# Variants of a minibinder against a SnoaL-like protein

The target was a SnoaL-like protein from Micrococcales.

Target sequence: MTTSNLVPASAKPSAATASATATAGEILVRFANSIDTQDWEALGALLEPEFEATYVHTGETFDRDGFVALNRDYPGSWRFEHQQVVDGGDVGALRARVSDATGESDEVHHVATFARVRGGLVTELTEVWAEVSTPDPSRR

Starting binder sequence: SMEPDEQIKALYREVKRLFESGEDREKMERLAYKAREIIEPVLAEGPNRYARNAMKMLKKWLKQ

Here is the predicted structure of the unmutated complex.
């Protein structure tokens, strides 16, 4: 039986408990770093087997393997730099700046990624991608 | 039959493989032009980041 509620008897076990209880914010940082370093095995390891991703801007959906393949096989060389992380425990949000790693293009995107986590893994994820563009002067 | 988006992905991956390996330049070029033919109407219908970036890479490889 667990001890009293004075001091947690469940002393913080090492990496295993942190992984199983990792928050959405912690997982989203690992998610971003996996993509930025092209560590596709690490990316896949963050996702539940029955994971589903939704691209709101296209209406596309992906399962775990499809989402990993989308990122691995995406045309071009890209930097994926997380800019802002909001950690809500079971849910979280990430904004990342995505740019041409070769420097040959000044194309920039930002993605807003919303994730739900359970047991240290992402169960579902929603993304909205937007291209950074020159403001339309007619809107002034 | 395969949908255009799946055709683009399959062709792009094979062209990339051929380009990077140097295995068969003629086949690489033939498949690259085939991929461009499929991509052009997709881009005419509206924004498509995958197709746009695939077209950019295909054109670059054809010049090299």
């Amino acid at each position: 039986m667990t001890t009293s509620n004075l001091v947690p008897a469940s002393a913080k076990p090492s990496a295993a408990t942190a992984s199983a209880t990792a928050t959405a914010g912690e997982i989203l940082v690992r998610f971003a770093n996996s993509i930025d370093t092209q560590d596709w095995e690490a990316l896949g390891a963050l996702l539940e087997p029955e994971f589903e991703a939704t691209y709101v801007h296209t209406g596309e959906t992906f399962d775990r393997d499809g989402f990993v393949a989308l990122n691995r096989d995406y045309p071009g060389s890209w930097r994926f730099e997380h800019q802002q992380v909001v950690d809500g425990g079971d849910v979280g949000a990430l904004r990342a700046r995505v740019s041409d790693a070769t420097g040959e293009s000044d194309e920039v995107h930002h993605v807003a990624t919303f994730a739900r986590v359970r047991g240290g893994l992402v169960t579902e994820l929603t993304e909205v991608w937007a291209e950074v563009s020159t403001p339309d002067p007619s809107r002034r | 039959s395969m949908e255009p988006d799946e055709q683009i992905k399959a062709l792009y991956r094979e062209v990339k493989r051929l380009f990077e390996s140097g295995e068969d330049r003629e086949k690489m070029e033939r498949l690259a032009y085939k991929a461009r033919e499929i991509i052009e109407p997709v881009l005419a219908e509206g924004p498509n980041r995958y197709a746009r970036n695939a077209m950019k890479m295909l054109k670059k490889w054809l010049k090299q």

All structures and effects on binding were computed, not measured, and reflect how a structure prediction model judged the interface.

## K56→A and K60→G

The first mutant replaced two lysines in binder helix 3: K56, salt-bridged to target D100, and K60, salt-bridged to target E104. It scored below the starting design, which remained the baseline. The binder could not be placed reliably. Lost charge pairing or a helix loosened by glycine may have been responsible.

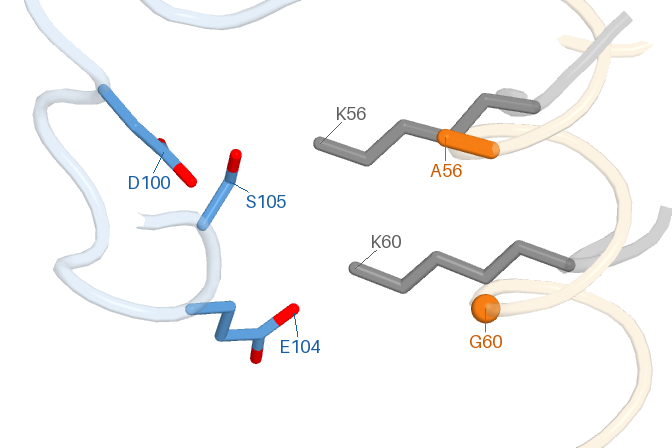
K56→A and K60→G near target D100, E104 and S105, with old side chains gray, new ones orange and target residues blue. These views use one predicted model apiece and draw its polar contacts as dashes; the discussion ignores those that don't recur across predictions.

## E3→T and D5→M

Neither binder E3, in a loop, nor D5, in helix 1, touched the target consistently. Replacing both improved predicted binding, and the mutant became the baseline. The new residues also lacked steady contacts, so the interface offered no direct explanation.

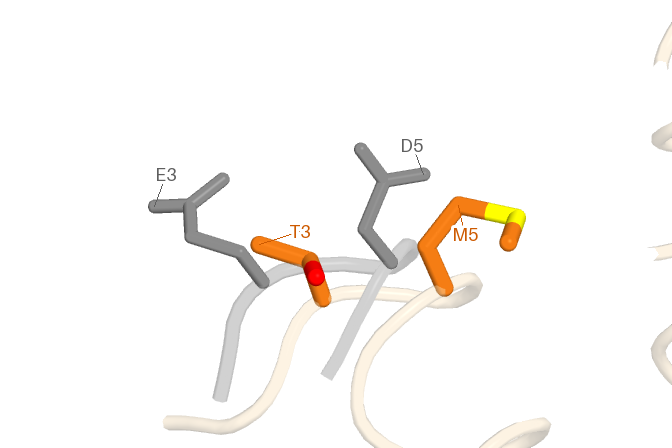
E3→T and D5→M, with no target residue close enough to draw.

## K16→D and N53→I

Binder K16, in helix 1, grazed target R72, while N53, in helix 3, rested against target P75 and W78. This mutant scored far below the baseline and gave no dependable bound structure. Isoleucine may have fitted poorly, or aspartate may have been repelled by target D73; the effects could not be separated.

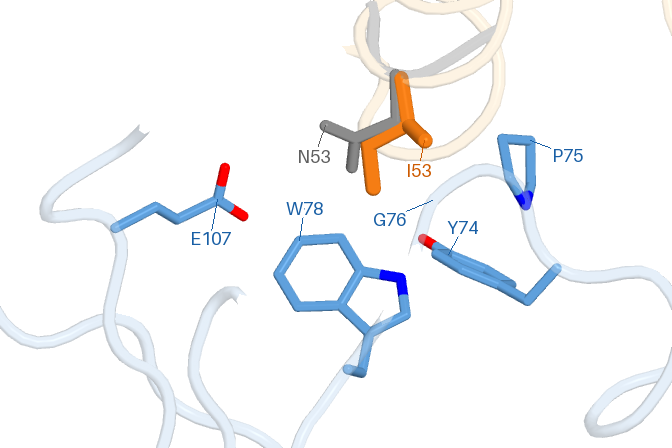
N53→I, laid onto the baseline's pose, with target Y74, P75, G76, W78 and E107.

## R36→M and M57→E

In the binder, R36 of helix 2 had no steady partner, and M57 of helix 3 lay against target P75 and G76. Together the edits were computed to be favorable, and both were carried forward. E57 kept methionine's contacts and M36 gained none, leaving the cause unclear.

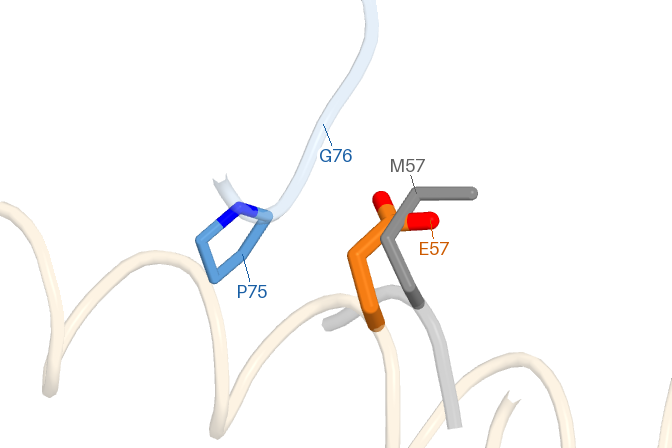
M57→E beside target P75 and G76.

## K9→S

Binder K9, in helix 1, formed a salt bridge with target E60. Serine here was predicted to weaken binding greatly. It made no lasting contact, probably because a short, neutral side chain could neither reach the carboxylate nor complement its charge.

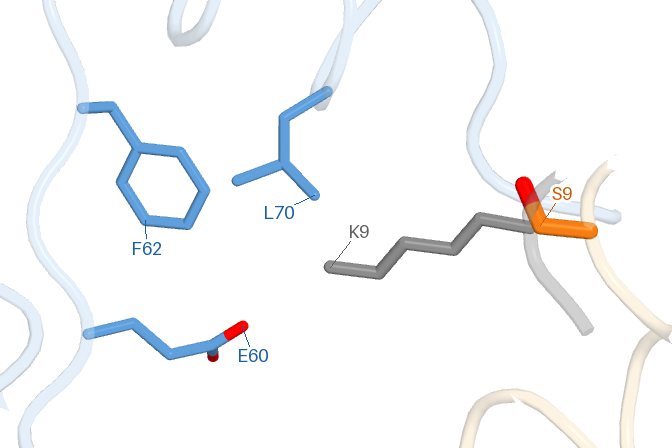
K9→S with target E60, F62 and L70.

## K9→E and K56→N

These edits replaced binder K9, paired with target E60, and binder K56, paired in this baseline with target E107. Predicted binding was sharply reduced. E9 put a negative charge near E60, and N56 had no steady partner. Binder R49 also lost contact with target W78, and binder N53 its hydrogen bond to E107. Repulsion plausibly contributed, although the serine mutant suggested that losing K9 was costly in itself.

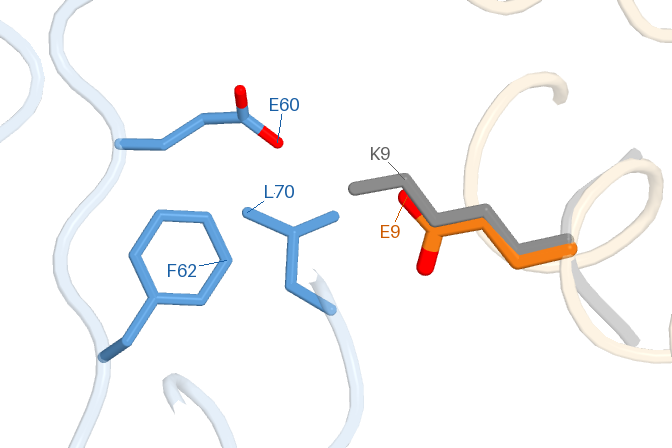
K9→E with target E60, F62 and L70.

## N53→T

Binder N53 sat against target P75 and W78 and hydrogen-bonded to target E107. The threonine mutant outperformed the baseline in silico and replaced it. T53 retained the ring contacts, although the hydrogen bond disappeared, as did a salt bridge from binder R49 to E107. Threonine's compact shape and methyl group may have suited the rings well enough to outweigh those losses.

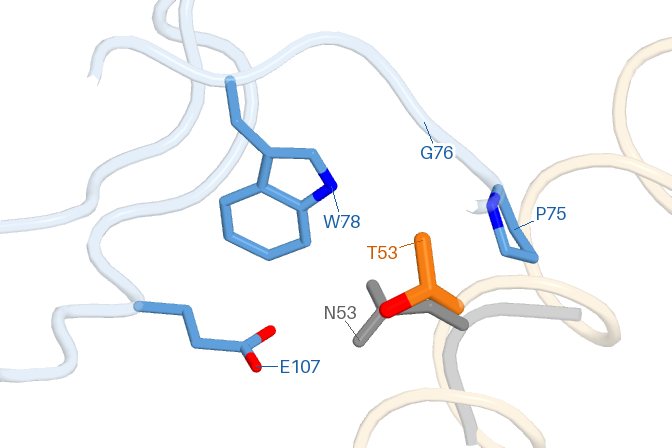
N53→T with target P75, G76, W78 and E107.

## E45→A and T53→H

Binder E45, in helix 2, made no consistent contact, whereas T53 touched target P75 and W78. The pair of edits was computed to be highly unfavorable, and no reliable binding arrangement emerged. Histidine's rigid ring may have fitted the site badly, but it was not tested alone.

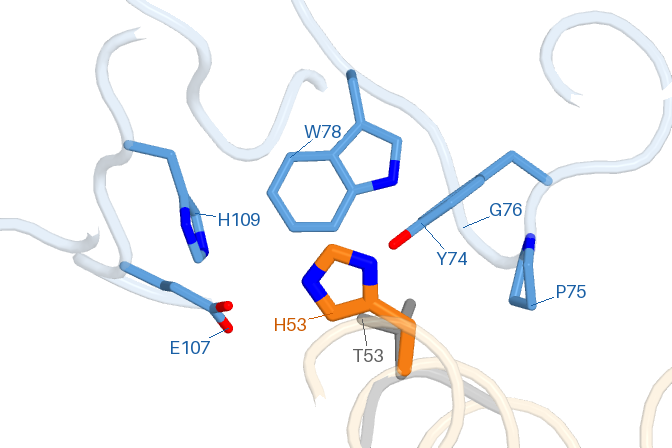
T53→H, laid onto the baseline's pose, with target Y74, P75, G76, W78, E107 and H109.

## K60→Y

Tyrosine replaced binder K60, the salt-bridge partner of E104 in a target loop. The mutant underperformed by a wide margin in silico. Y60 found no stable contact, suggesting that this site needed a positive charge that an aromatic ring could not supply.

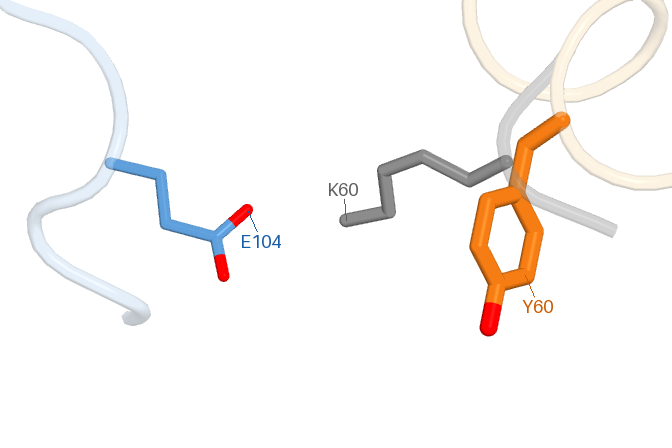
K60→Y near target E104.

## K9→R

This edit exchanged binder K9, still paired with target E60, for another basic residue. It was predicted to strengthen binding and joined the baseline. R9 preserved the salt bridge and also leaned against target F62. Elsewhere, binder R49 gained a hydrogen bond to target Y74, and binder E57 lost contact with target G76. Arginine's flat, charged end likely suited a strand offering both an acid and an aromatic ring.

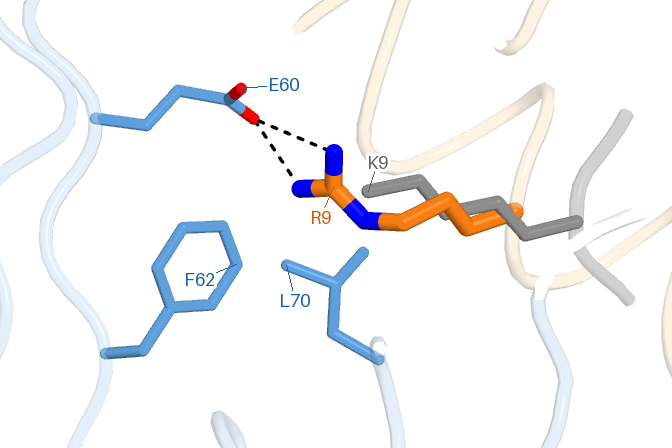
K9→R with target E60, F62 and L70.

## R13→K and A54→V

Binder R13, in helix 1, lay against target D73 and formed a salt bridge with it; A54, in helix 3, touched target P75. With both replaced, predicted binding was greatly reduced. K13 no longer held D73, and binder R9 left target F62, although V54 still met P75 and binder E57 gained a hydrogen bond to the target G76 backbone. Lysine's shorter reach, valine's extra bulk or both could have been at fault.

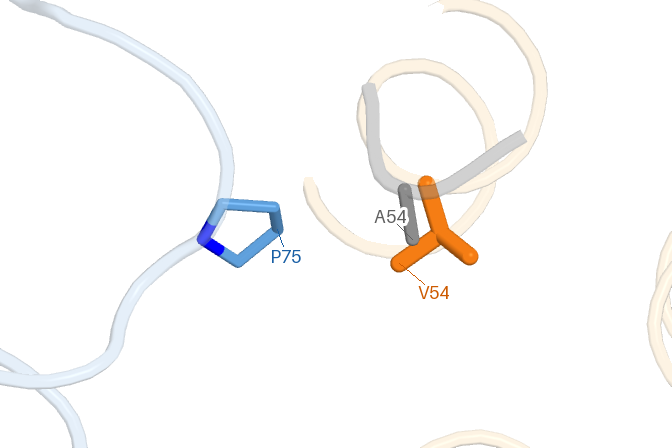
A54→V beside target P75.

## K56→R

In this baseline, binder K56 only brushed target S105 and E107. Arginine left predicted binding essentially unchanged and was not retained. R56 did form a salt bridge with E107, but perhaps added little because binder R52 already engaged that acid.

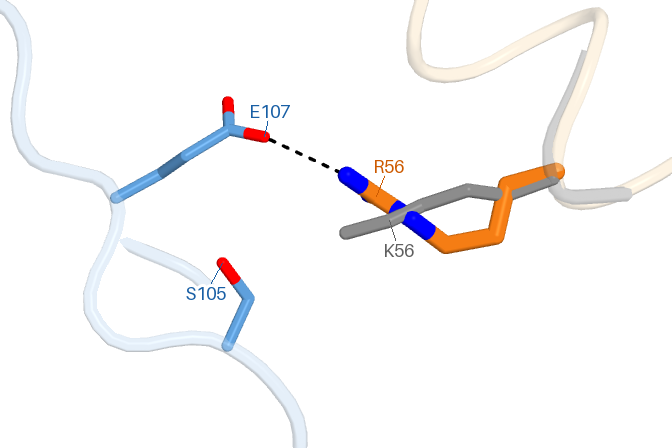
K56→R with target S105 and E107.

## Y50→M

Binder Y50, in helix 3, nestled against target L70, Y74 and P75, with a backbone hydrogen bond to Y74. The methionine mutant scored far below the baseline. M50 kept that bond and touched Y74 and P75, but lost L70, which binder R9 now met. Binder R49 also lost its hydrogen bond to Y74. A broad ring probably covered this nonpolar patch better than a flexible chain.

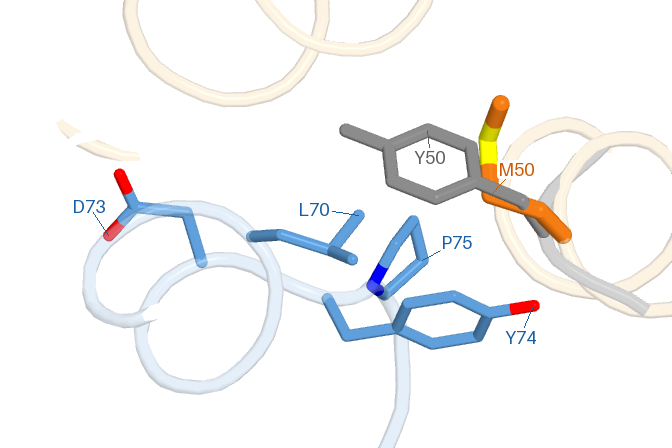
Y50→M with target L70, D73, Y74 and P75.

## R9→Y and T53→D

Binder R9 engaged target E60 and F62, and binder T53 met target P75 and W78. The combined edits were predicted to weaken binding severely. Y9 touched target E60, F62 and L70 but traded the salt bridge for a hydrogen bond, while D53 kept only P75. Across the binder, K16 and E57 gained interactions, and R49, Y50 and R52 lost some. Removing a positive charge near E60 and placing a carboxylate beside nonpolar rings were both plausible costs.

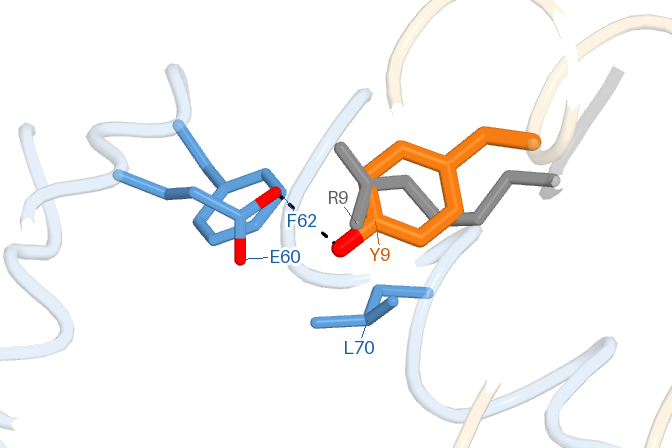
R9→Y with target E60, F62 and L70.

## T53→W and K60→Y

Aromatic residues replaced binder T53, which touched target P75 and W78, and binder K60, which paired with target E104. The mutant underperformed in silico. W53 kept threonine's contacts, reached target G76 and S105, and hydrogen-bonded to target E107. However, Y60 had no steady partner, and binder R52 lost its salt bridge to target E131. K60→Y alone had cost more, so tryptophan may have partly compensated, but the baselines differed.

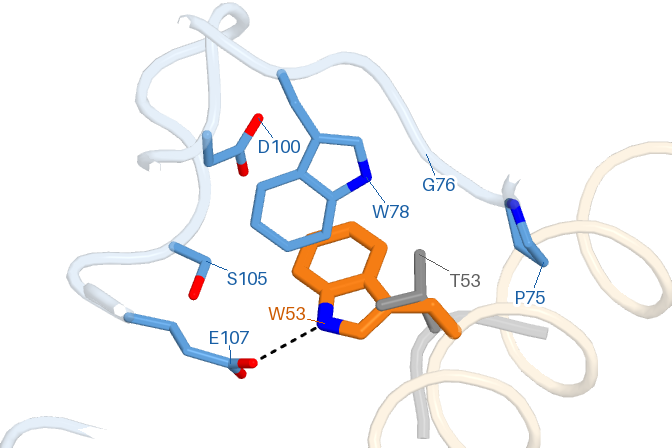
T53→W with target P75, G76, W78, D100, S105 and E107.

## P47→N

Binder P47, in a loop, made only glancing contact with target E131. The asparagine mutant scored about level with the baseline, which was kept. N47 touched E131 just as lightly, suggesting that this position contributed little.

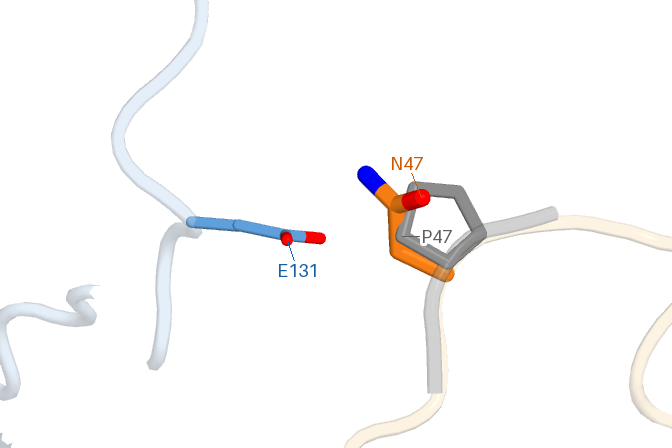
P47→N near target E131.

## The final design

The best design carried E3→T, D5→M, K9→R, R36→M, N53→T and M57→E. It scored far above the start, and its interface was predicted with confidence.

Final binder sequence: SMTPMEQIRALYREVKRLFESGEDREKMERLAYKAMEIIEPVLAEGPNRYARTAMKELKKWLKQ

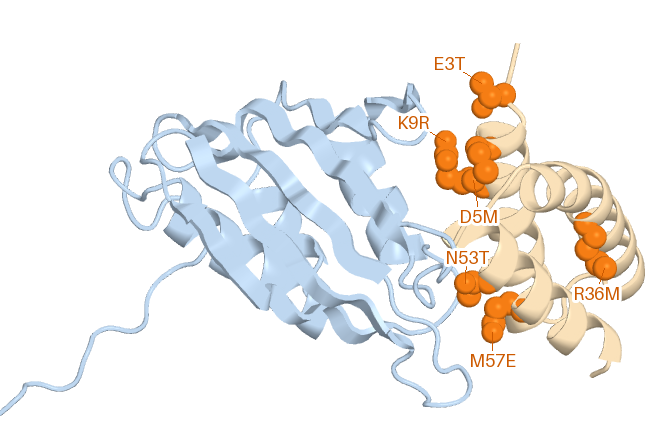
The final complex, with the target pale blue, the binder pale orange and side chains that differ from the start as orange spheres.

## What the predictions favored

The predictions favored close packing of the binder's helices around target Y74, P75 and W78. Binder Y12, Y50, T53 and A54 gathered at P75, while binder R49 lay across target Y74, W78, H109 and W129. Position 50 preferred tyrosine's ring to methionine, and position 53 preferred compact threonine to asparagine. Y12 and R49 were never varied.

Around this core, basic binder residues met target acids: R9 with E60, R13 with D73, R52 with E107 and E131, and K60 with E104. The evidence was clearest for a positive charge at binder positions 9 and 60, with arginine at 9 also reaching target F62.

The predictions argued against removing either charge or the ring at position 50. Mutants with isoleucine, histidine, aspartate or tryptophan at 53, or with lysine at 13 and valine at 54, also scored lower, though none of those edits was isolated. Contacts alone were an incomplete guide: a new salt bridge at binder position 56 brought no clear gain, whereas a pair of edits away from the interface improved predicted binding.